The target was a SET domain-containing protein-lysine N-methyltransferase from Verrucomicrobiota.

Target sequence: MSKIQKWTAEDFEIRTSTIEGAGMGLFARHAIGKEDTIGYYTGEVITEKEFHDPNRPFSAYVMWVTKDHILVGEGPKANYTRYINHDDEPNAFLVVSSRWKTARFQALRDIEPGEEILFDYGEDYWE

Starting nanobody, numbered sequentially like the target: QVQLQESGGGLVQAGGSLRLSCAAAGRTSSLGFMGWFRQAPGKEREFVGTMNLGSGNTYYADSVKGRFIISRDNAKNTVYLQMNSLKPEDTAVYYCAANGPYGVNFNNMKYWGQGTQVTVSS

Modelled complex:
């Protein structure tokens, strides 16, 4: 099945998060339908050994898919999904597949223009 | 769900050491990472470091590497922050935070403690 993304970076706005202390957040420019794939988390792929290498530059933006597949959300390989923040009342959910080595965000409900995209770590969906 | 409680904050002279504790209660088996953040007055909250509770491996912000050490007890319900060679710029409220085992943005964690004040006098 094709994994073609419906949305790209131009469909979102990065600005100060509505979540206190979270820094920047990701906001919808357009209505997003329930269950739409918002985007895949992307970045440099590293192993756990590389993650703990003391010569490696620090980053707080890390998506841990498996110990052999960790996505670092920095630089040109990263995308807009690095700005998606946690909230206890989410409008998106994270789907992690160790089999396919992917992490993607999907809309939990219809999302209106101007809403911040938010997910709940404890509500992850696994494939 | 999970409740986090920090302790061990206080006043310490520059060059000194202090050890913070974070006790986790509730459904702690769902946790995959525990770590520390700090916030100085008028500044944004800053990542300090985290531990992968499965592997025991640690990860630190550049500003604290070599000075701060995260450890845990054998029960994995308590995580510690050993702060050595303290500087006045380490003065902040220190927060314990925790996430599940996957999908980590260390700047935005699911569970948070109430914070403990650390003041480093010159």
């Amino acid at each position: 099945m094709s994994k073609i993304q419906k949305w790209t970076a131009e469909d979102f706005e990065i600005r100060t998060s509505t979540i206190e202390g979270a820094g920047m957040g990701l906001f919808a420019r357009h209505a997003i339908g329930k269950e739409d794939t918002i985007g895949y988390y992307t970045g440099e792929v590293i192993t756990e050994k590389e993650f703990h290498d003391p010569n490696r530059p620090f980053s707080a933006y890390v998506m841990w898919v498996t110990k052999d597949h960790i996505l670092v959300g920095e630089g040109p390989k990263a995308n807009y999904t690095r700005y998606i923040n946690h909230d206890d009342e989410p409008n998106a959910f994270l789907v992690v597949s160790s089999r396919w080595k992917t992490a993607r965000f999907q809309a939990l409900r219809d999302i209106e223009p101007g809403e911040e995209i938010l997910f709940d770590y404890g509500e992850d969906y696994w494939e | 769900q999970v409740q986090l409680q920090e302790s061990g904050g206080g006043l310490v002279q520059a060059g000194g050491s202090l050890r913070l504790s974070c006790a986790a209660a509730g459904r702690t088996s769902s946790l995959g990472f525990m770590g520390w953040f700090r916030q100085a007055p008028g500044k944004e909250r800053e990542f300090v470091g985290t531990m992968n509770l499965g592997s025991g491996n640690t990860y630190y912000a550049d500003s604290v590497k070599g000075r701060f050490i995260i450890s845990r007890d054998n029960a994995k319900n308590t995580v510690y922050l050993q702060m050595n060679s303290l500087k006045p710029e380490d003065t902040a409220v220190y927060y314990c935070a925790a996430n599940g085992p996957y999908g980590v943005n260390f700047n935005n964690m699911k569970y948070w403690g109430q914070g403990t004040q650390v003041t480093v006098s010159s």

All structures and binding outcomes here were predicted by computation, and none was measured.

The first mutant, F106P, replaced a CDR3 ring that lay against the target's Phe51, Ala60 and Val62, at a position whose backbone hydrogen-bonded to Ala60. It ranked lower than the starting design and could not be placed reliably. Proline lacks an amide hydrogen and constrains the chain, so it probably disturbed the backbone pairing.

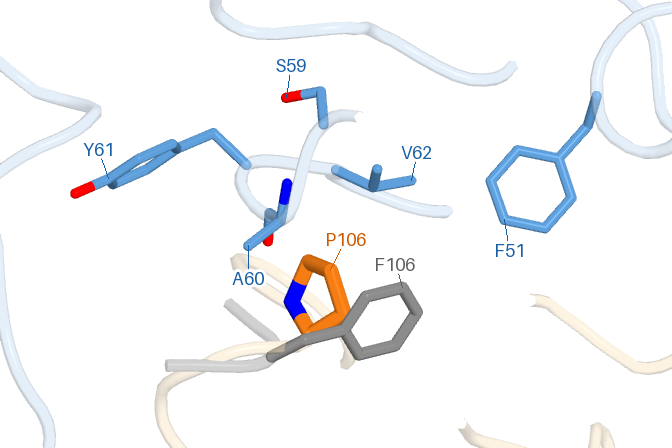
F106P near the target's Phe51, Ala60 and Val62, with the old side chain gray, the new one orange and target residues blue. Here and below, any dashes link polar atoms that lie close in one sampled model; the text counts only contacts that most of the models share.

T58F/Y59L/F106Y changed the same ring and two CDR2 residues. The binder's Thr58 had bonded through its backbone to the target's His52, while Tyr59 touched the target's Phe51 and Phe58 and bonded to the Ser59 backbone. Predicted affinity was about the same. The nanobody shifted, bringing Leu59 against the target's Phe58 and Tyr106 against its Ala60 and Tyr61. New contacts, including one from the binder's Gln39 to the target's Glu20, may have offset those lost.

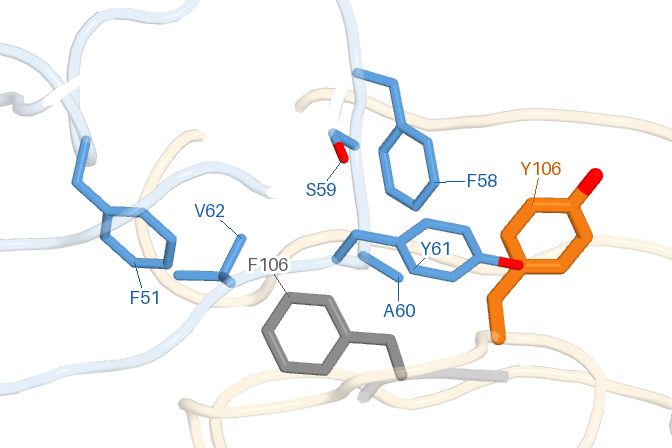
F106Y among the target's Phe51, Phe58, Ala60 and Tyr61.

F106L exchanged the ring lying against the target's Phe51, Ala60 and Val62 for a smaller hydrophobic side chain. The change was predicted to be neutral. Leu106 touched only Ala60, so the ring's wider reach apparently added little in this design.

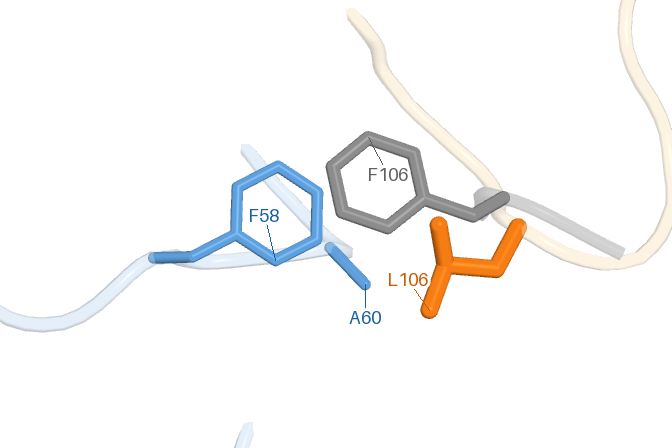
F106L beside the target's Phe58 and Ala60.

F33Y/S55D/Y59N altered CDR1's Phe33, which rested on the target's Trp64, along with Ser55, which grazed the target's Glu48, and Tyr59, which met its Phe51 and Phe58. The modelled interaction got weaker, and no dependable pose emerged. An aspartate near Glu48 and the loss of aromatic packing were both plausible causes.

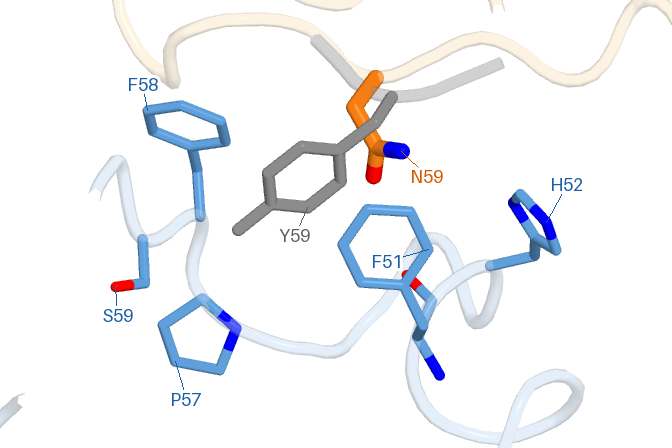
Y59N near the target's Phe51, His52 and Phe58.

T58I changed a binder residue whose backbone bonded to the target's His52. The ranking did not move appreciably. Ile58 made no lasting contact, while the framework's Arg45 gained a bond to the target's Glu20 backbone. The threonine side chain seemed to matter little.

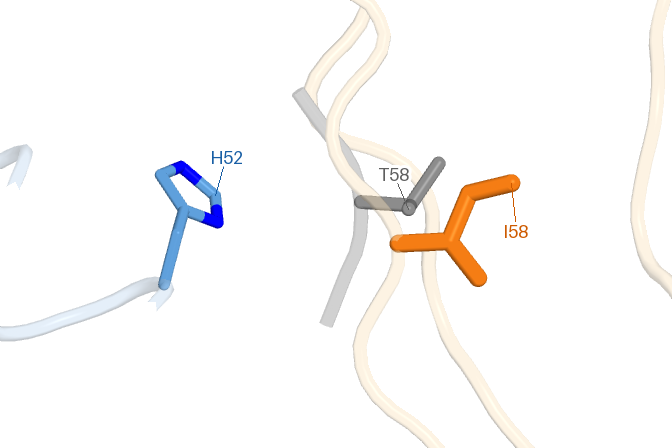
T58I beside the target's His52.

T58L/Y59V/M109W again replaced the CDR2 pair next to the target's His52, Phe51 and Phe58, together with CDR3's Met109, which only brushed the target's His86 and Tyr121. By the model, this mutant was less likely to bind. Its placement was uncertain. Valine may have been too short to substitute for Tyr59, or tryptophan too bulky at 109.

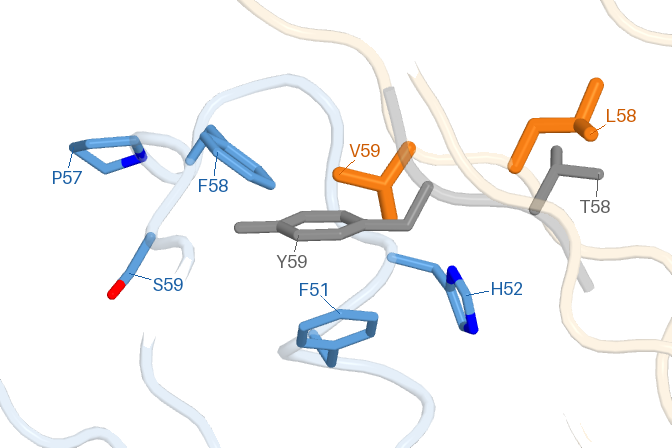
T58L/Y59V near the target's Phe51, His52 and Phe58.

N57Y replaced a CDR2 asparagine that hydrogen-bonded to the target's Glu48 and His52. Predicted affinity was higher, and this mutant became the working design. Tyr57 lay against both residues, while the binder's Asn52 and Tyr59 now bonded to Glu48. Tyr59 also reached His52 and gave up its bond to the target's Ser59. The ring probably covered this helix better, with its neighbours satisfying the carboxylate.

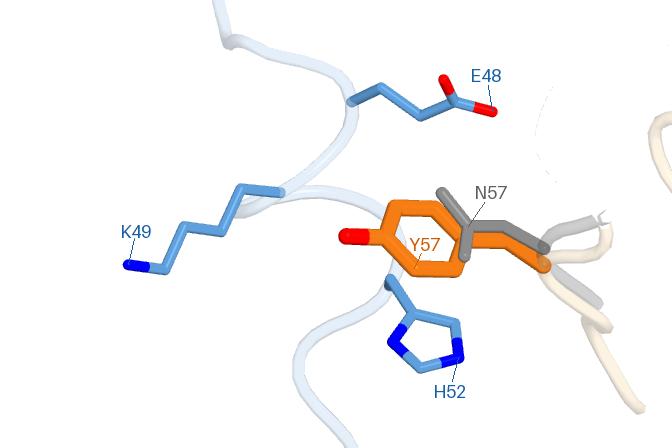
N57Y beside the target's Glu48, Lys49 and His52.

F106L was then tried in the Tyr57 background, where the ring touched the target's Phe51, Phe58, Ala60 and Val62. This time it ranked lower. Leu106 retained only its packing and backbone bond with Ala60, and the binder's Asn52 and Tyr59 lost their bonds to Glu48. The ring may have been supporting the new CDR2 arrangement.

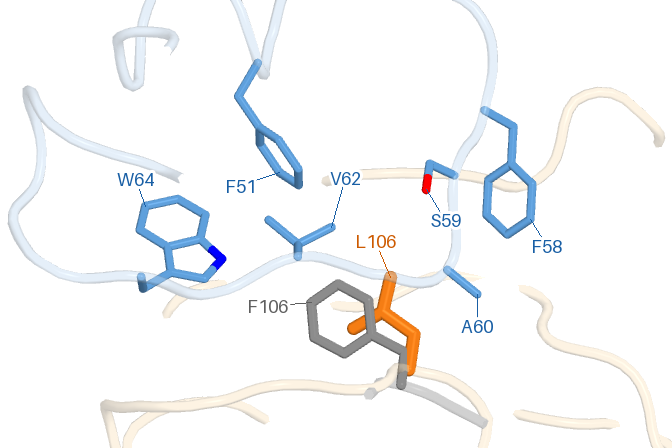
F106L among the target's Phe51, Phe58, Ala60 and Val62.

Y59L/G103D/K110D removed Tyr59, now bonded to the target's Glu48 and nestled against Phe51, His52 and Trp64. It also replaced Gly103, which skimmed the target's strand from Val62 to Trp64, and Lys110, which formed a salt bridge with its Asp120. The combination was predicted to be strongly deleterious and gave no trustworthy pose. Charge reversal opposite Asp120 was a likely contributor, though it was not tested alone.

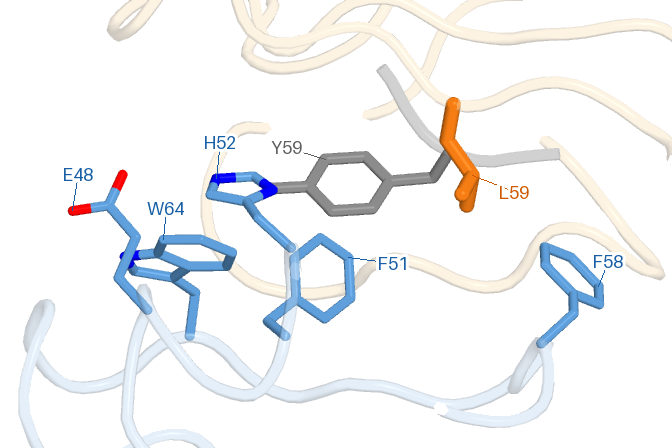
Y59L among the target's Glu48, Phe51, His52 and Trp64.

F33D/S55K/N105E put charges at three binder positions. Phe33 had touched the target's Trp64, Ser55 had bonded to its Glu48, and Asn105 had met its Tyr61 and bonded to Asn85 and, through the backbone, Tyr121. Predicted affinity was far lower, with the complex poorly defined. Burying carboxylates beside aromatic residues could have outweighed any attraction between Lys55 and Glu48.

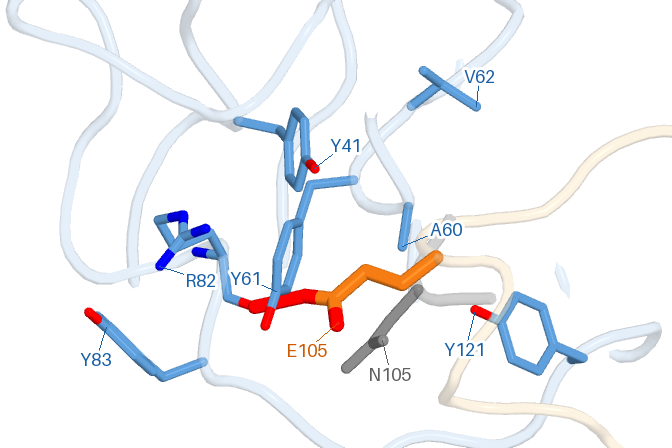
N105E near the target's Tyr41, Tyr61, Arg82 and Tyr121.

G32N/V104A/N105I changed Gly32, which had no persistent contact, and two CDR3 residues. Val104 had paired with the backbone of the target's Val62 and touched Met63, Phe119 and Tyr121, while Asn105 lay by its Tyr61 and Asn85. The modelled interaction got much stronger, making this the working design. Ile105 settled among the target's Tyr41, Met63, Phe105 and Phe119, keeping the backbone bond to Tyr121. The loop's pairing moved along by two target residues, so Ala104 bonded to Trp64 and Phe106 to Val62. Asn32 still made no steady contact. Hydrophobic burial and the new pairing probably explained the gain, but no change was isolated.

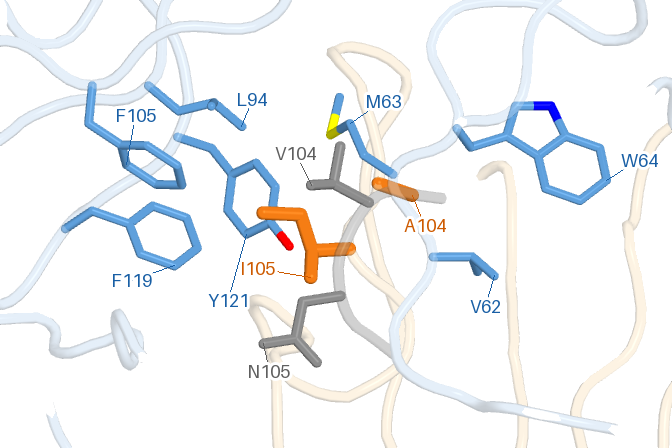
V104A/N105I among the target's Met63, Trp64, Phe105, Phe119 and Tyr121.

F106L was tested in this rearranged loop, where the ring touched the target's Phe51, Ala60, Val62 and Trp64. Predicted affinity was essentially unchanged, and Phe106 stayed. Leucine kept all those contacts and the Val62 backbone bond, although the binder's Thr58 lost its bond to His52. Here an aliphatic side chain apparently filled the site well enough.

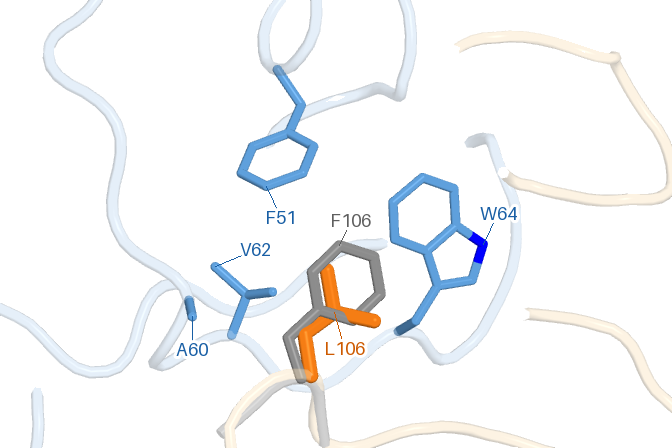
F106L among the target's Phe51, Ala60, Val62 and Trp64.

F33Y/Y102H/N107G altered Phe33, against the target's Trp64, and Tyr102, which barely reached its Tyr121. It also changed Asn107, which paired with the target's Ala60 backbone and touched Tyr61. The mutant ranked far lower and had no well-determined position. Glycine may have loosened the paired loop, or the added hydroxyl at 33 may have fitted poorly.

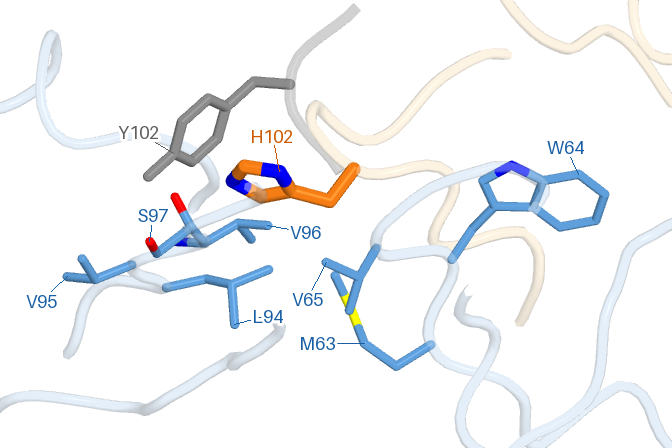
Y102H near the target's Met63, Trp64, Leu94 and Val96.

F33W/Y57N/Y102H enlarged the ring touching the target's Trp64, reverted the tyrosine covering its Glu48 and His52, and replaced the marginal contact with Tyr121. The model rated binding as much less likely. In a shifted pose, Trp33 met the target's Phe51, Asn57 bonded to His52 and His102 to Asp124. The binder's Asn52 lost its bond to Glu48, and Arg45 its backbone pairing with the target's Gly21. The reversion probably contributed, given the earlier result for N57Y alone.

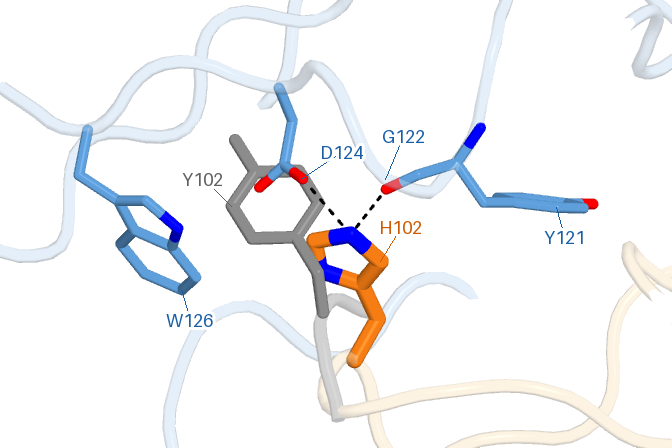
Y102H beside the target's Tyr121, Asp124 and Trp126.

N99G/N107P/M109E changed three CDR3 residues: Asn99, which lay against the target's Tyr121, Asn107, which paired with its Ala60, and Met109, which lightly touched its His86 and Tyr121. Predicted affinity fell sharply, and the model found no convincing arrangement. Proline could have broken the backbone pairing, while glutamate added negative charge to a loop already near the target's Asp88 and Asp120.

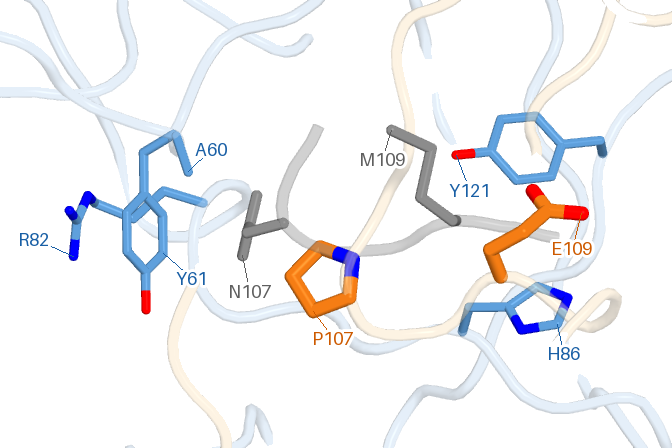
N107P/M109E near the target's Ala60, Tyr61, His86 and Tyr121.

Y59L/N99D/Y102F replaced the CDR2 tyrosine spanning the target's Glu48, Phe51, His52 and Trp64, plus Asn99 and Tyr102, both by its Tyr121. The modelled interaction was far weaker, with no reliable pose. Leucine had been tolerated at 59 in an early, shifted complex, but could not supply the Glu48 bond made in this one. Asp99 may also have been unwelcome near the target's acidic residues.

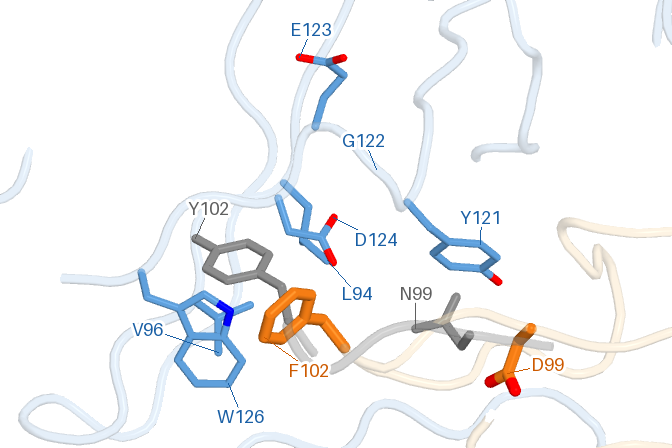
N99D/Y102F near the target's Tyr121, Glu123, Asp124 and Trp126.

The best design overall was G32N/N57Y/V104A/N105I, which ranked far higher than the start and had a confidently predicted interface.

Final sequence: QVQLQESGGGLVQAGGSLRLSCAAAGRTSSLNFMGWFRQAPGKEREFVGTMNLGSGYTYYADSVKGRFIISRDNAKNTVYLQMNSLKPEDTAVYYCAANGPYGAIFNNMKYWGQGTQVTVSS

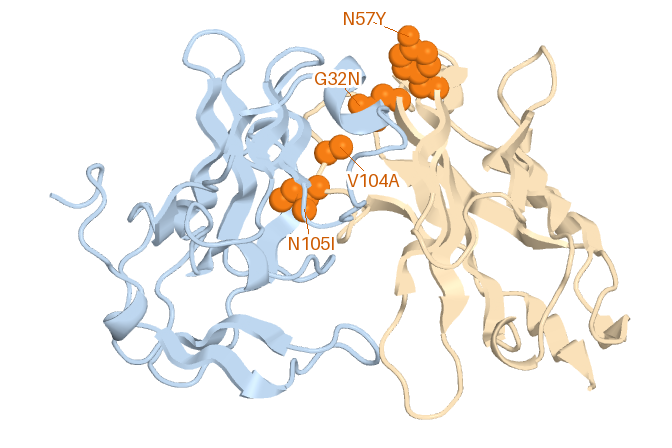
The final complex, with the target pale blue, the binder pale orange and side chains that differ from the start shown as orange spheres.

The predictions favored a CDR3 whose backbone at 104, 106 and 107 paired with the target's Trp64, Val62 and Ala60. The best loop combined a small residue at 104 with isoleucine at 105, reaching the target's Tyr41, Met63, Phe105 and Phe119. Position 106 suited a hydrophobic side chain, and phenylalanine was safer than leucine across backgrounds. The binder's Asn108 bonded around the target's Asn85 and His86, and Lys110 supplied a positive charge for its Asp88 and Asp120.

At the target's Glu48 and His52, the model favored tyrosine at binder position 57, the only gain traced to a single change, supported by hydrogen bonds to Glu48 from Asn52, Ser55 and Tyr59. Position 58 was more forgiving. Phe33 against the target's Trp64 looked worth keeping, as did Tyr59, although neither was changed alone. The predictions argued against proline in the paired stretch of CDR3 and against added acidic residues at the interface, though the evidence on acids came entirely from mutants with several changes.